# Shaping a nanobody against a RelE/ParE family toxin

A phenylalanine on one of the target's helices is the only aromatic residue in the site considered here. Aliphatic side chains lie beside it, with charged and polar ones around them. The target is a bacterial type II toxin-antitoxin system toxin of the RelE/ParE family, and the binder is a nanobody.

Target sequence: MYKIELRRQAIKDFKDIPSDYASLISKHIDLLEQNPRPTDSKKLKGDAGHSLRVGVYRVLYDIDDKVQLVTIYRIKHRREAYR

Starting nanobody: QVQLQESGGGLVMTGGSLRLSCAVSGRTSNPLSYAWFRQAPGKEREFVSGMIKYVSNTYSADSVKDRFTISRDKTKNTVYLQMNSLKPEDTAVYYCAASFLIGIEVLYNEGLMDYWGQGTQVTVSS

Computed backbone of the complex, before any changes:
Amino acid sequence: MYKIELRRQAIKDFKDIPSDYASLISKHIDLLEQNPRPTDSKKLKGDAGHSLRVGVYRVLYDIDDKVQLVTIYRIKHRREAYR
Amino acid sequence: QVQLQESGGGLVMTGGSLRLSCAVSGRTSNPLSYAWFRQAPGKEREFVSGMIKYVSNTYSADSVKDRFTISRDKTKNTVYLQMNSLKPEDTAVYYCAASFLIGIEVLYNEGLMDYWGQGTQVTVSS
């Protein structure tokens, strides 16, 4: 099972998200513990990691399989996710 | 809605230990912040210890730092407060609180908590 950690900027991103949507995002983030590469996630180009789709939001994260760690570094609206 | 139910309070001698539990139940909501507050007779409710979901660091008031430890068991959906080296000034009603807001400043601010337990009495005798 993977451990999930938020970086500081992802904590800040979460603050701007409406609470019901933040709860939905948290439920989808929790599923990464069992499968860090679900079908609603895609690998991004370069060293940008992965993007998990949750409605209009994208959860940007890195996977470290050696220590079984998922690090979430951004949570962005889909229109802003790749800027 | 989320419901919080504290347990584990009681009477304990100075120097003793207690572990408080806060069972988190209700609809499948996942609060992002958890905190313990306490209120001694005749005093305002004050922050004790808090944690943020997905963040390894925990935060505690200076008066309980190194004696009290907050933790969460996600399998049981239960938040704990381990209280060691208890002193008579720790006597209070202890409240579990949770918020859908995230951030260190949320932990310290009782006004930003969305849900509260009913409280459990801790009495530390000489």

All structures and changes in binding described here are predictions, not measurements. Residues are numbered sequentially along each chain, without an antibody numbering scheme.

In the starting model, the binder's Leu32 (CDR1) and Ile102 (CDR3) rest against the target's Phe14. Its Tyr54 (CDR2) lies among the target's Ile4, Leu6, Ile29 and Asp30. Binder Lys53, Lys74 and Glu105 form salt bridges to target Asp30, Glu33 and Lys15, respectively. Each step mutates the incumbent, the best design up to that point, and is compared with it.

## Step 1: Position 113 in CDR3

The mutation p.Met113Leu is predicted to be harmless, though no help either. Neither side chain keeps a contact with the target, so this exchange of hydrophobic residues probably goes unnoticed at the interface. The starting design remains the incumbent.

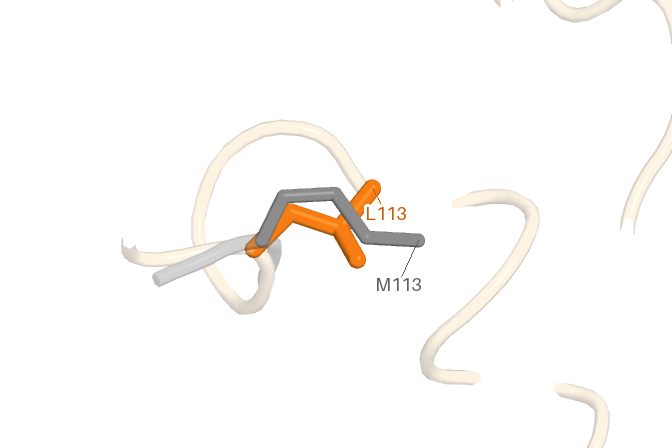
Close-up of p.Met113Leu, with the old side chain in gray and the new in orange; target residues, blue in these views, are too distant to appear. These views use one predicted model apiece and draw its polar contacts as dashes; the text follows the consensus of the predictions, so the two can differ.

## Step 2: Position 105 in CDR3

With p.Glu105Gln, the modelled interaction gets weaker. The binder's glutamate forms a salt bridge with the target's Lys15, whereas glutamine only grazes it. The two side chains are similar in size, which suggests that the negative charge is what counts. Glu105 stays.

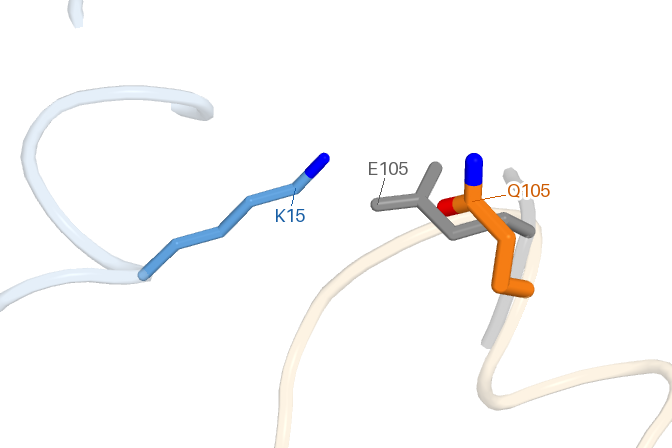
The p.Glu105Gln mutation beside target Lys15.

## Step 3: Position 32 in CDR1

The p.Leu32Asn variant ranks lower. Asparagine gives up leucine's contact with target Phe14 and hydrogen-bonds to target Ser26 instead. Elsewhere, binder Leu101 meets target Ser19, while binder Ile102 leaves target Lys15. An exposed hydrogen bond competes with water and is probably poor compensation for covering an aromatic ring. Leu32 is retained.

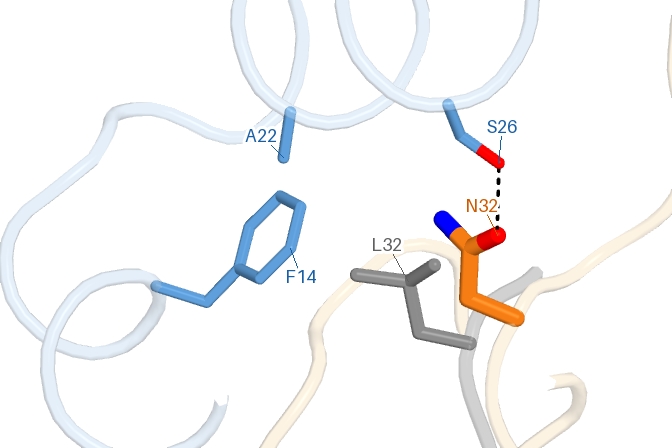
The p.Leu32Asn mutation with target Phe14, Ala22 and Ser26.

## Step 4: Positions 52 and 105

Together, p.Ile52Leu/p.Glu105Asp are predicted to improve binding, and the variant becomes the incumbent. Binder position 52, in CDR2, has no lasting contact before or after. Asp105 preserves the salt bridge to target Lys15, although binder Ile102 loses touch with that lysine. A shorter acid may hold the bridge with less flexibility, but the gain cannot be assigned to either mutation alone.

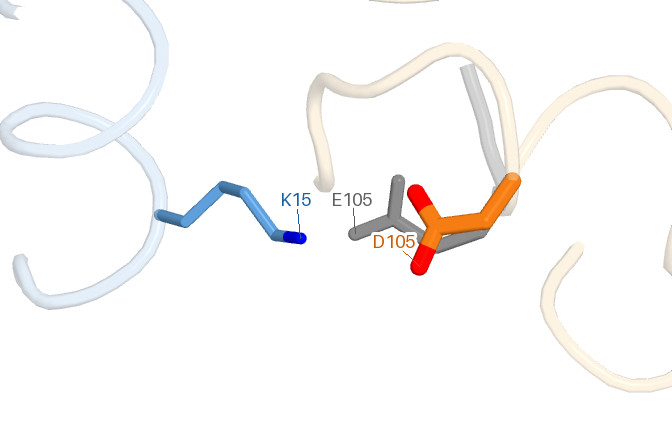
The p.Glu105Asp mutation beside target Lys15.

## Step 5: Position 101 in CDR3

The mutation p.Leu101Lys is predicted to be helpful and is carried forward. Neither residue engages the target consistently, so the contacts do not explain the gain. Lysine may simply suit a solvent-facing position better than leucine does.

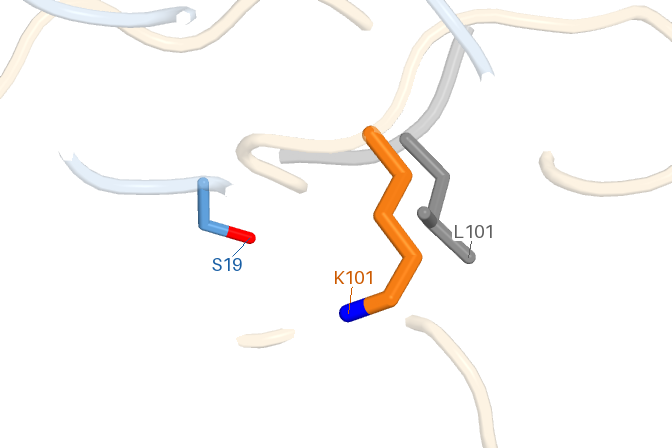
The p.Leu101Lys mutation near target Ser19.

## Step 6: Positions 28 and 31 in CDR1

The double mutant p.Thr28Ala/p.Pro31Val ranks higher and takes over as incumbent. Binder Thr28 only brushes the target's Ser23 and Lys27, and Ala28, Pro31 and Val31 make no stable contact. The new contacts arise elsewhere: binder Asn30 hydrogen-bonds to target Ser23, and binder Tyr54 reaches target Phe14. The loop may be settling differently, perhaps because proline no longer constrains it, though the two mutations are not tested apart.

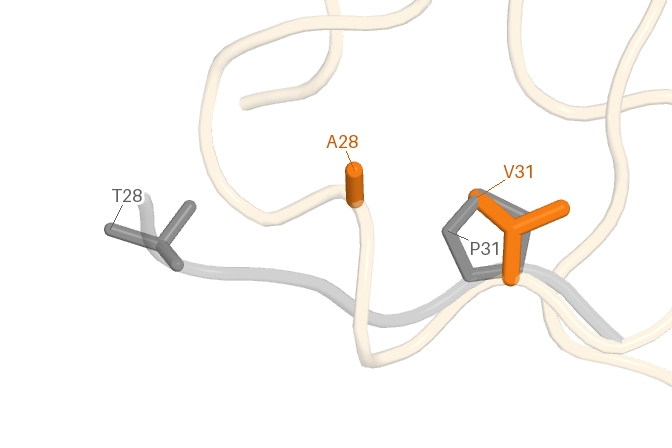
The p.Thr28Ala/p.Pro31Val mutations, with the old binder laid onto the new pose and no target residue near enough to draw.

## Step 7: Positions 54 and 100

The modelled interaction gets stronger with p.Tyr54Phe/p.Phe100Leu, and both mutations are kept. Binder Phe54 retains tyrosine's contacts with target Ile4, Leu6, Phe14, Ile29 and Asp30, along with the backbone-to-backbone hydrogen bond to Leu6. It loses the hydrogen bonds to target Ser26 and Asp30 and now nestles against Ser26. Binder Val55 also gains contact with target Leu6, and the framework's Lys74 adds a salt bridge to target Asp30.

A hydroxyl must shed water to enter a largely hydrophobic pocket, and its hydrogen bonds may not repay that cost. Removing it might also free the target's Asp30 for the lysine. Binder position 100, in CDR3, has no firm contact in either design, but its mutation could still contribute.

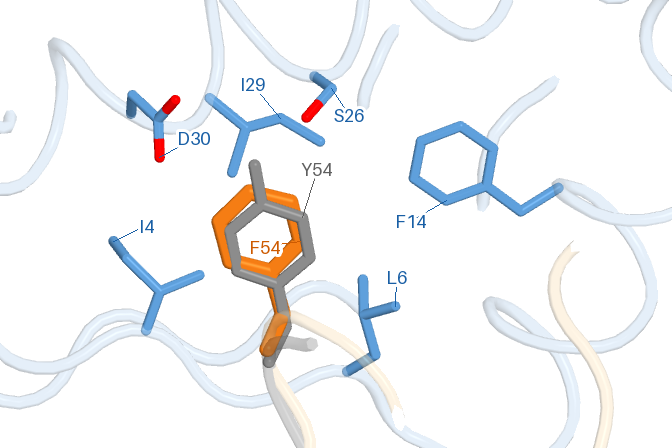
The p.Tyr54Phe mutation among target Ile4, Leu6, Phe14, Ser26, Ile29 and Asp30.

## Step 8: Position 30 in CDR1

The mutation p.Asn30Thr is predicted to be neutral. The binder's asparagine lies against target Ser23 and hydrogen-bonds to it, while threonine just skims it. That bond therefore seems to be worth little, and the incumbent keeps Asn30.

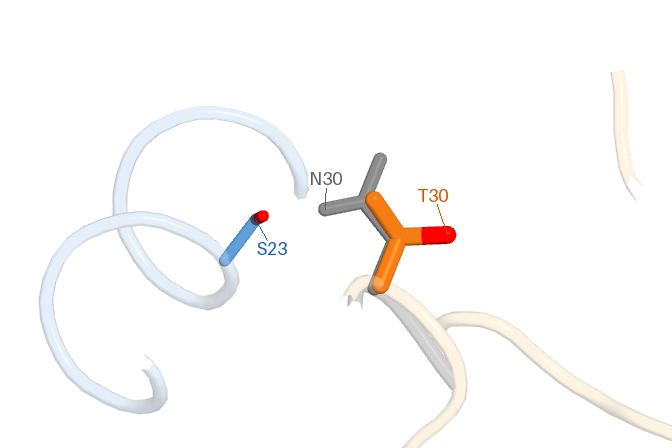
The p.Asn30Thr mutation beside target Ser23.

## Step 9: Positions 55 and 102

The combination p.Val55Leu/p.Ile102Tyr is predicted to impair binding and is dropped. Binder Leu55 keeps valine's contact with target Ile11 but loses Leu6. Binder Tyr102 stays on target Phe14 and trades Lys15 for Leu6 and Ile11.

The binder's Leu52, which by now touches target Ile11 in the incumbent, loses that contact. In CDR1, Asn30 gains a hydrogen bond to target Lys27, and Leu32 meets target Ala22. The larger side chains may crowd the same hydrophobic patch, though either could be responsible.

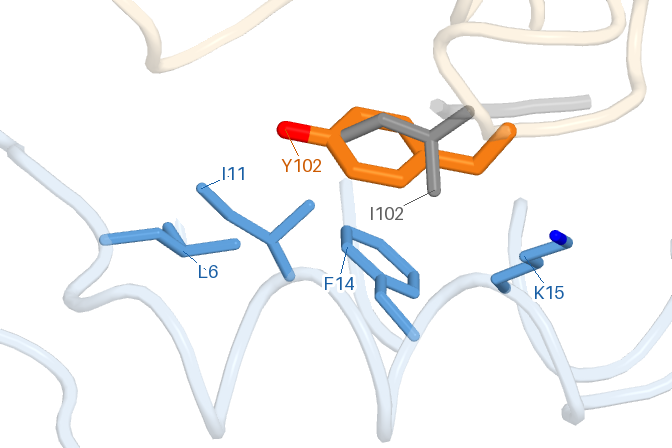
The p.Ile102Tyr mutation with target Leu6, Ile11, Phe14 and Lys15.

## Step 10: Positions 54 and 55 in CDR2

With p.Phe54Tyr/p.Val55Ile, the design ranks far lower, and the incumbent stands. Binder Tyr54 recovers its hydrogen bonds to target Ser26 and Asp30, and Ile55 touches target Leu6 and Ile11 as valine does. However, binder Lys74 loses its bridge to target Asp30, and binder Leu52 parts from target Ile11.

This mirrors step 7 and supports the idea that the hydroxyl competes with Lys74 for the target's aspartate. The extra bulk at binder position 55 is another possible cause, since neither step changes position 54 alone.

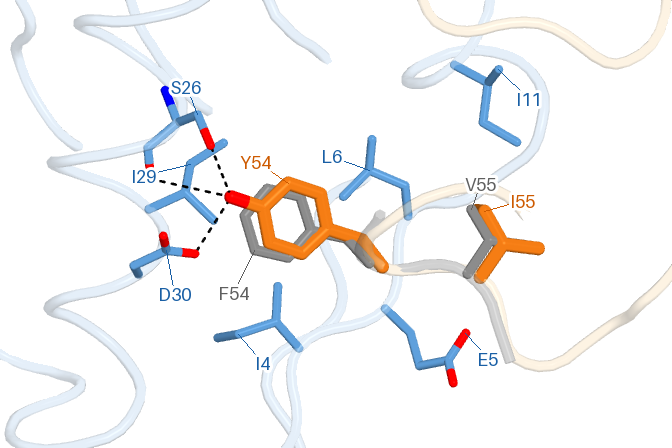
The p.Phe54Tyr/p.Val55Ile mutations with target Ile4, Glu5, Leu6, Ile11, Ser26, Ile29 and Asp30.

## Step 11: Positions 103 and 105 in CDR3

The pair p.Gly103Tyr/p.Asp105Trp is predicted to be very harmful and is discarded. Binder Gly103 is only fleetingly near target Ile11, and the tyrosine replacing it leans on target Lys15. Trp105 forfeits the salt bridge to that lysine and finds no other partner. Binder Leu32 and Phe54 both lose target Phe14, and Ile102 loses target Lys15. Besides removing a useful charge, the bulky pair appears to disturb the hydrophobic centre of the interface.

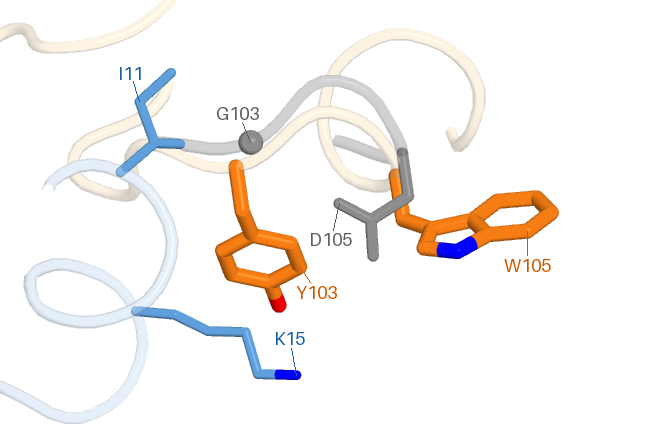
The p.Gly103Tyr/p.Asp105Trp mutations with target Ile11 and Lys15.

## Step 12: Position 29 in CDR1

Predicted binding is essentially unchanged by p.Ser29Glu, so the binder keeps Ser29. Both side chains make only glancing contact with target Ser26 and Lys27. Placing an acid near a lysine does not guarantee a salt bridge, and none forms here.

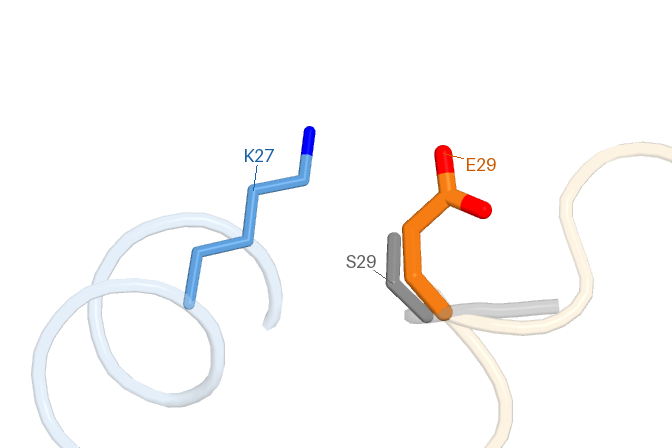
The p.Ser29Glu mutation near target Lys27.

## Step 13: Position 56 in CDR2

The mutation p.Ser56Asn weakens the modelled interaction and is not adopted. The binder's serine holds target Glu5 through both a backbone hydrogen bond and a side-chain one. Asparagine keeps only the backbone bond, probably because its longer amide cannot match the geometry of the small hydroxyl.

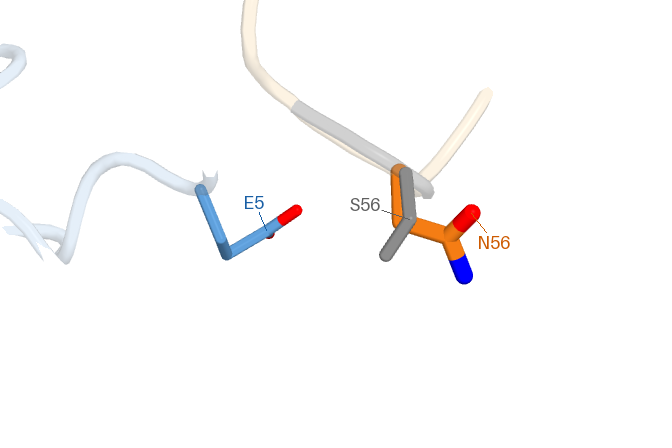
The p.Ser56Asn mutation beside target Glu5.

## Step 14: Position 105 in CDR3

The p.Asp105Lys variant ranks below the incumbent, which keeps Asp105. The salt bridge to target Lys15 disappears, and the new lysine holds no contact, as expected for like charges. Together with step 2, this points to a preference for an acid here.

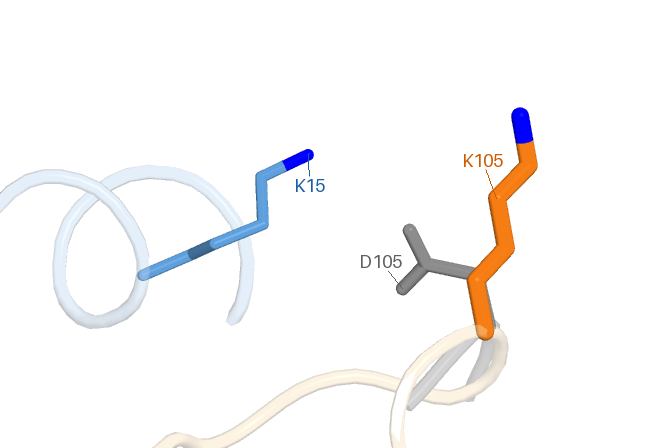
The p.Asp105Lys mutation with target Lys15.

## Step 15: Position 29 in CDR1

With p.Ser29Gln, the design ranks about level with the incumbent and does not replace it. Glutamine lies against target Lys27, which serine only brushes. Contact with a flexible surface side chain apparently adds little.

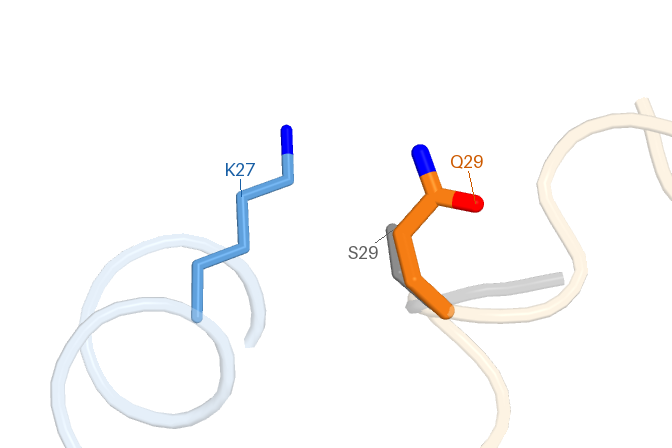
The p.Ser29Gln mutation beside target Lys27.

## Step 16: Positions 30 and 102

The double mutation p.Asn30Glu/p.Ile102Leu is predicted to be harmless but brings no gain, so the incumbent stays. Binder Glu30 loses the hydrogen bond to target Ser23 and merely skirts Ser23 and Lys27. Binder Leu102 keeps target Phe14 and exchanges Lys15 for Leu6 and Ile11. Meanwhile, binder Leu32 gains target Ala22, and Phe54 loses target Phe14.

The gains and losses may cancel. Leu102 touches the same residues as Tyr102 in step 9, so that shift in contacts is unlikely by itself to explain the earlier decline.

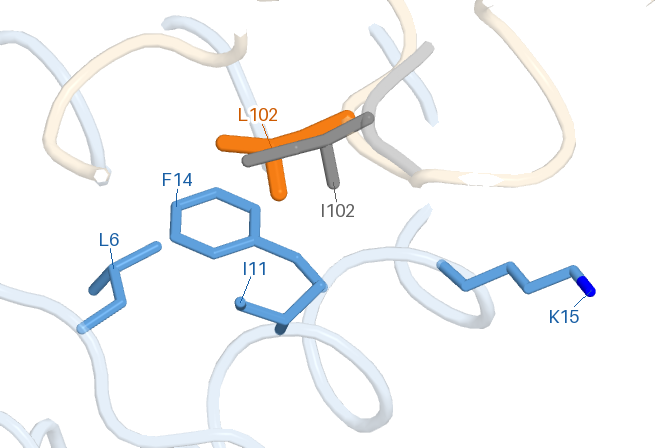
The p.Ile102Leu mutation with target Leu6, Ile11, Phe14 and Lys15.

## The resulting design

The best design overall comes from step 7 and carries p.Thr28Ala/p.Pro31Val/p.Ile52Leu/p.Tyr54Phe/p.Phe100Leu/p.Leu101Lys/p.Glu105Asp. It ranks far higher than the starting nanobody, and its interface is predicted with confidence.

Final nanobody: QVQLQESGGGLVMTGGSLRLSCAVSGRASNVLSYAWFRQAPGKEREFVSGMLKFVSNTYSADSVKDRFTISRDKTKNTVYLQMNSLKPEDTAVYYCAASLKIGIDVLYNEGLMDYWGQGTQVTVSS

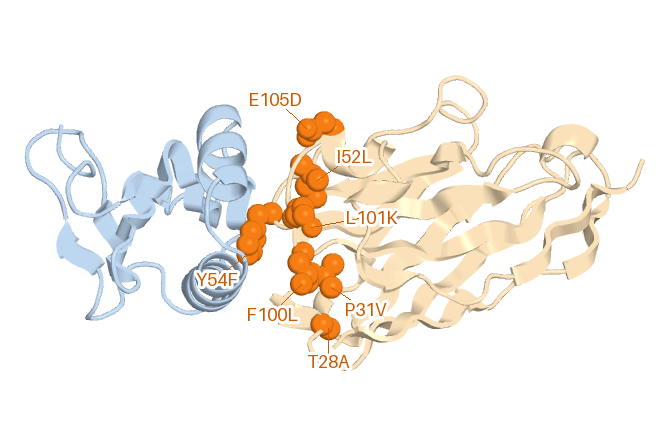
The whole final complex, with the target in pale blue, the binder in pale orange and the side chains that differ from the start as orange spheres.

## What this target wants from a binder

The predictions favor a closely fitted hydrophobic centre. Binder Phe54 sits among target Ile4, Leu6, Phe14, Ser26, Ile29 and Asp30, with its backbone bonded to Leu6. Around it, binder Leu32 and Ile102 cover target Phe14, while Leu52 and Val55 meet target Ile11. Phenylalanine at 54 and valine at 55 are the favored pairing, although the evidence comes from double mutations.

At the rim, the predictions favor an acid at binder position 105 for target Lys15, and serine at 56 for target Glu5. The binder's Lys53 pairs with target Ser26 and Asp30, and its Lys74 with target Asp30 and Glu33, though neither lysine is tested by mutation. Binder positions 29, 30 and 113 tolerate the substitutions tried, and lysine is preferred to leucine at 101 despite making no lasting contact.

The changes to avoid, by these predictions, are removing or reversing the charge at binder position 105 and making position 32 polar. Added bulk at 55, 102 or 103 also calls for caution, as it appears only in lower-ranking combinations. Above all, the models give no reason to trade hydrophobic fit or a salt bridge for extra hydrogen bonds.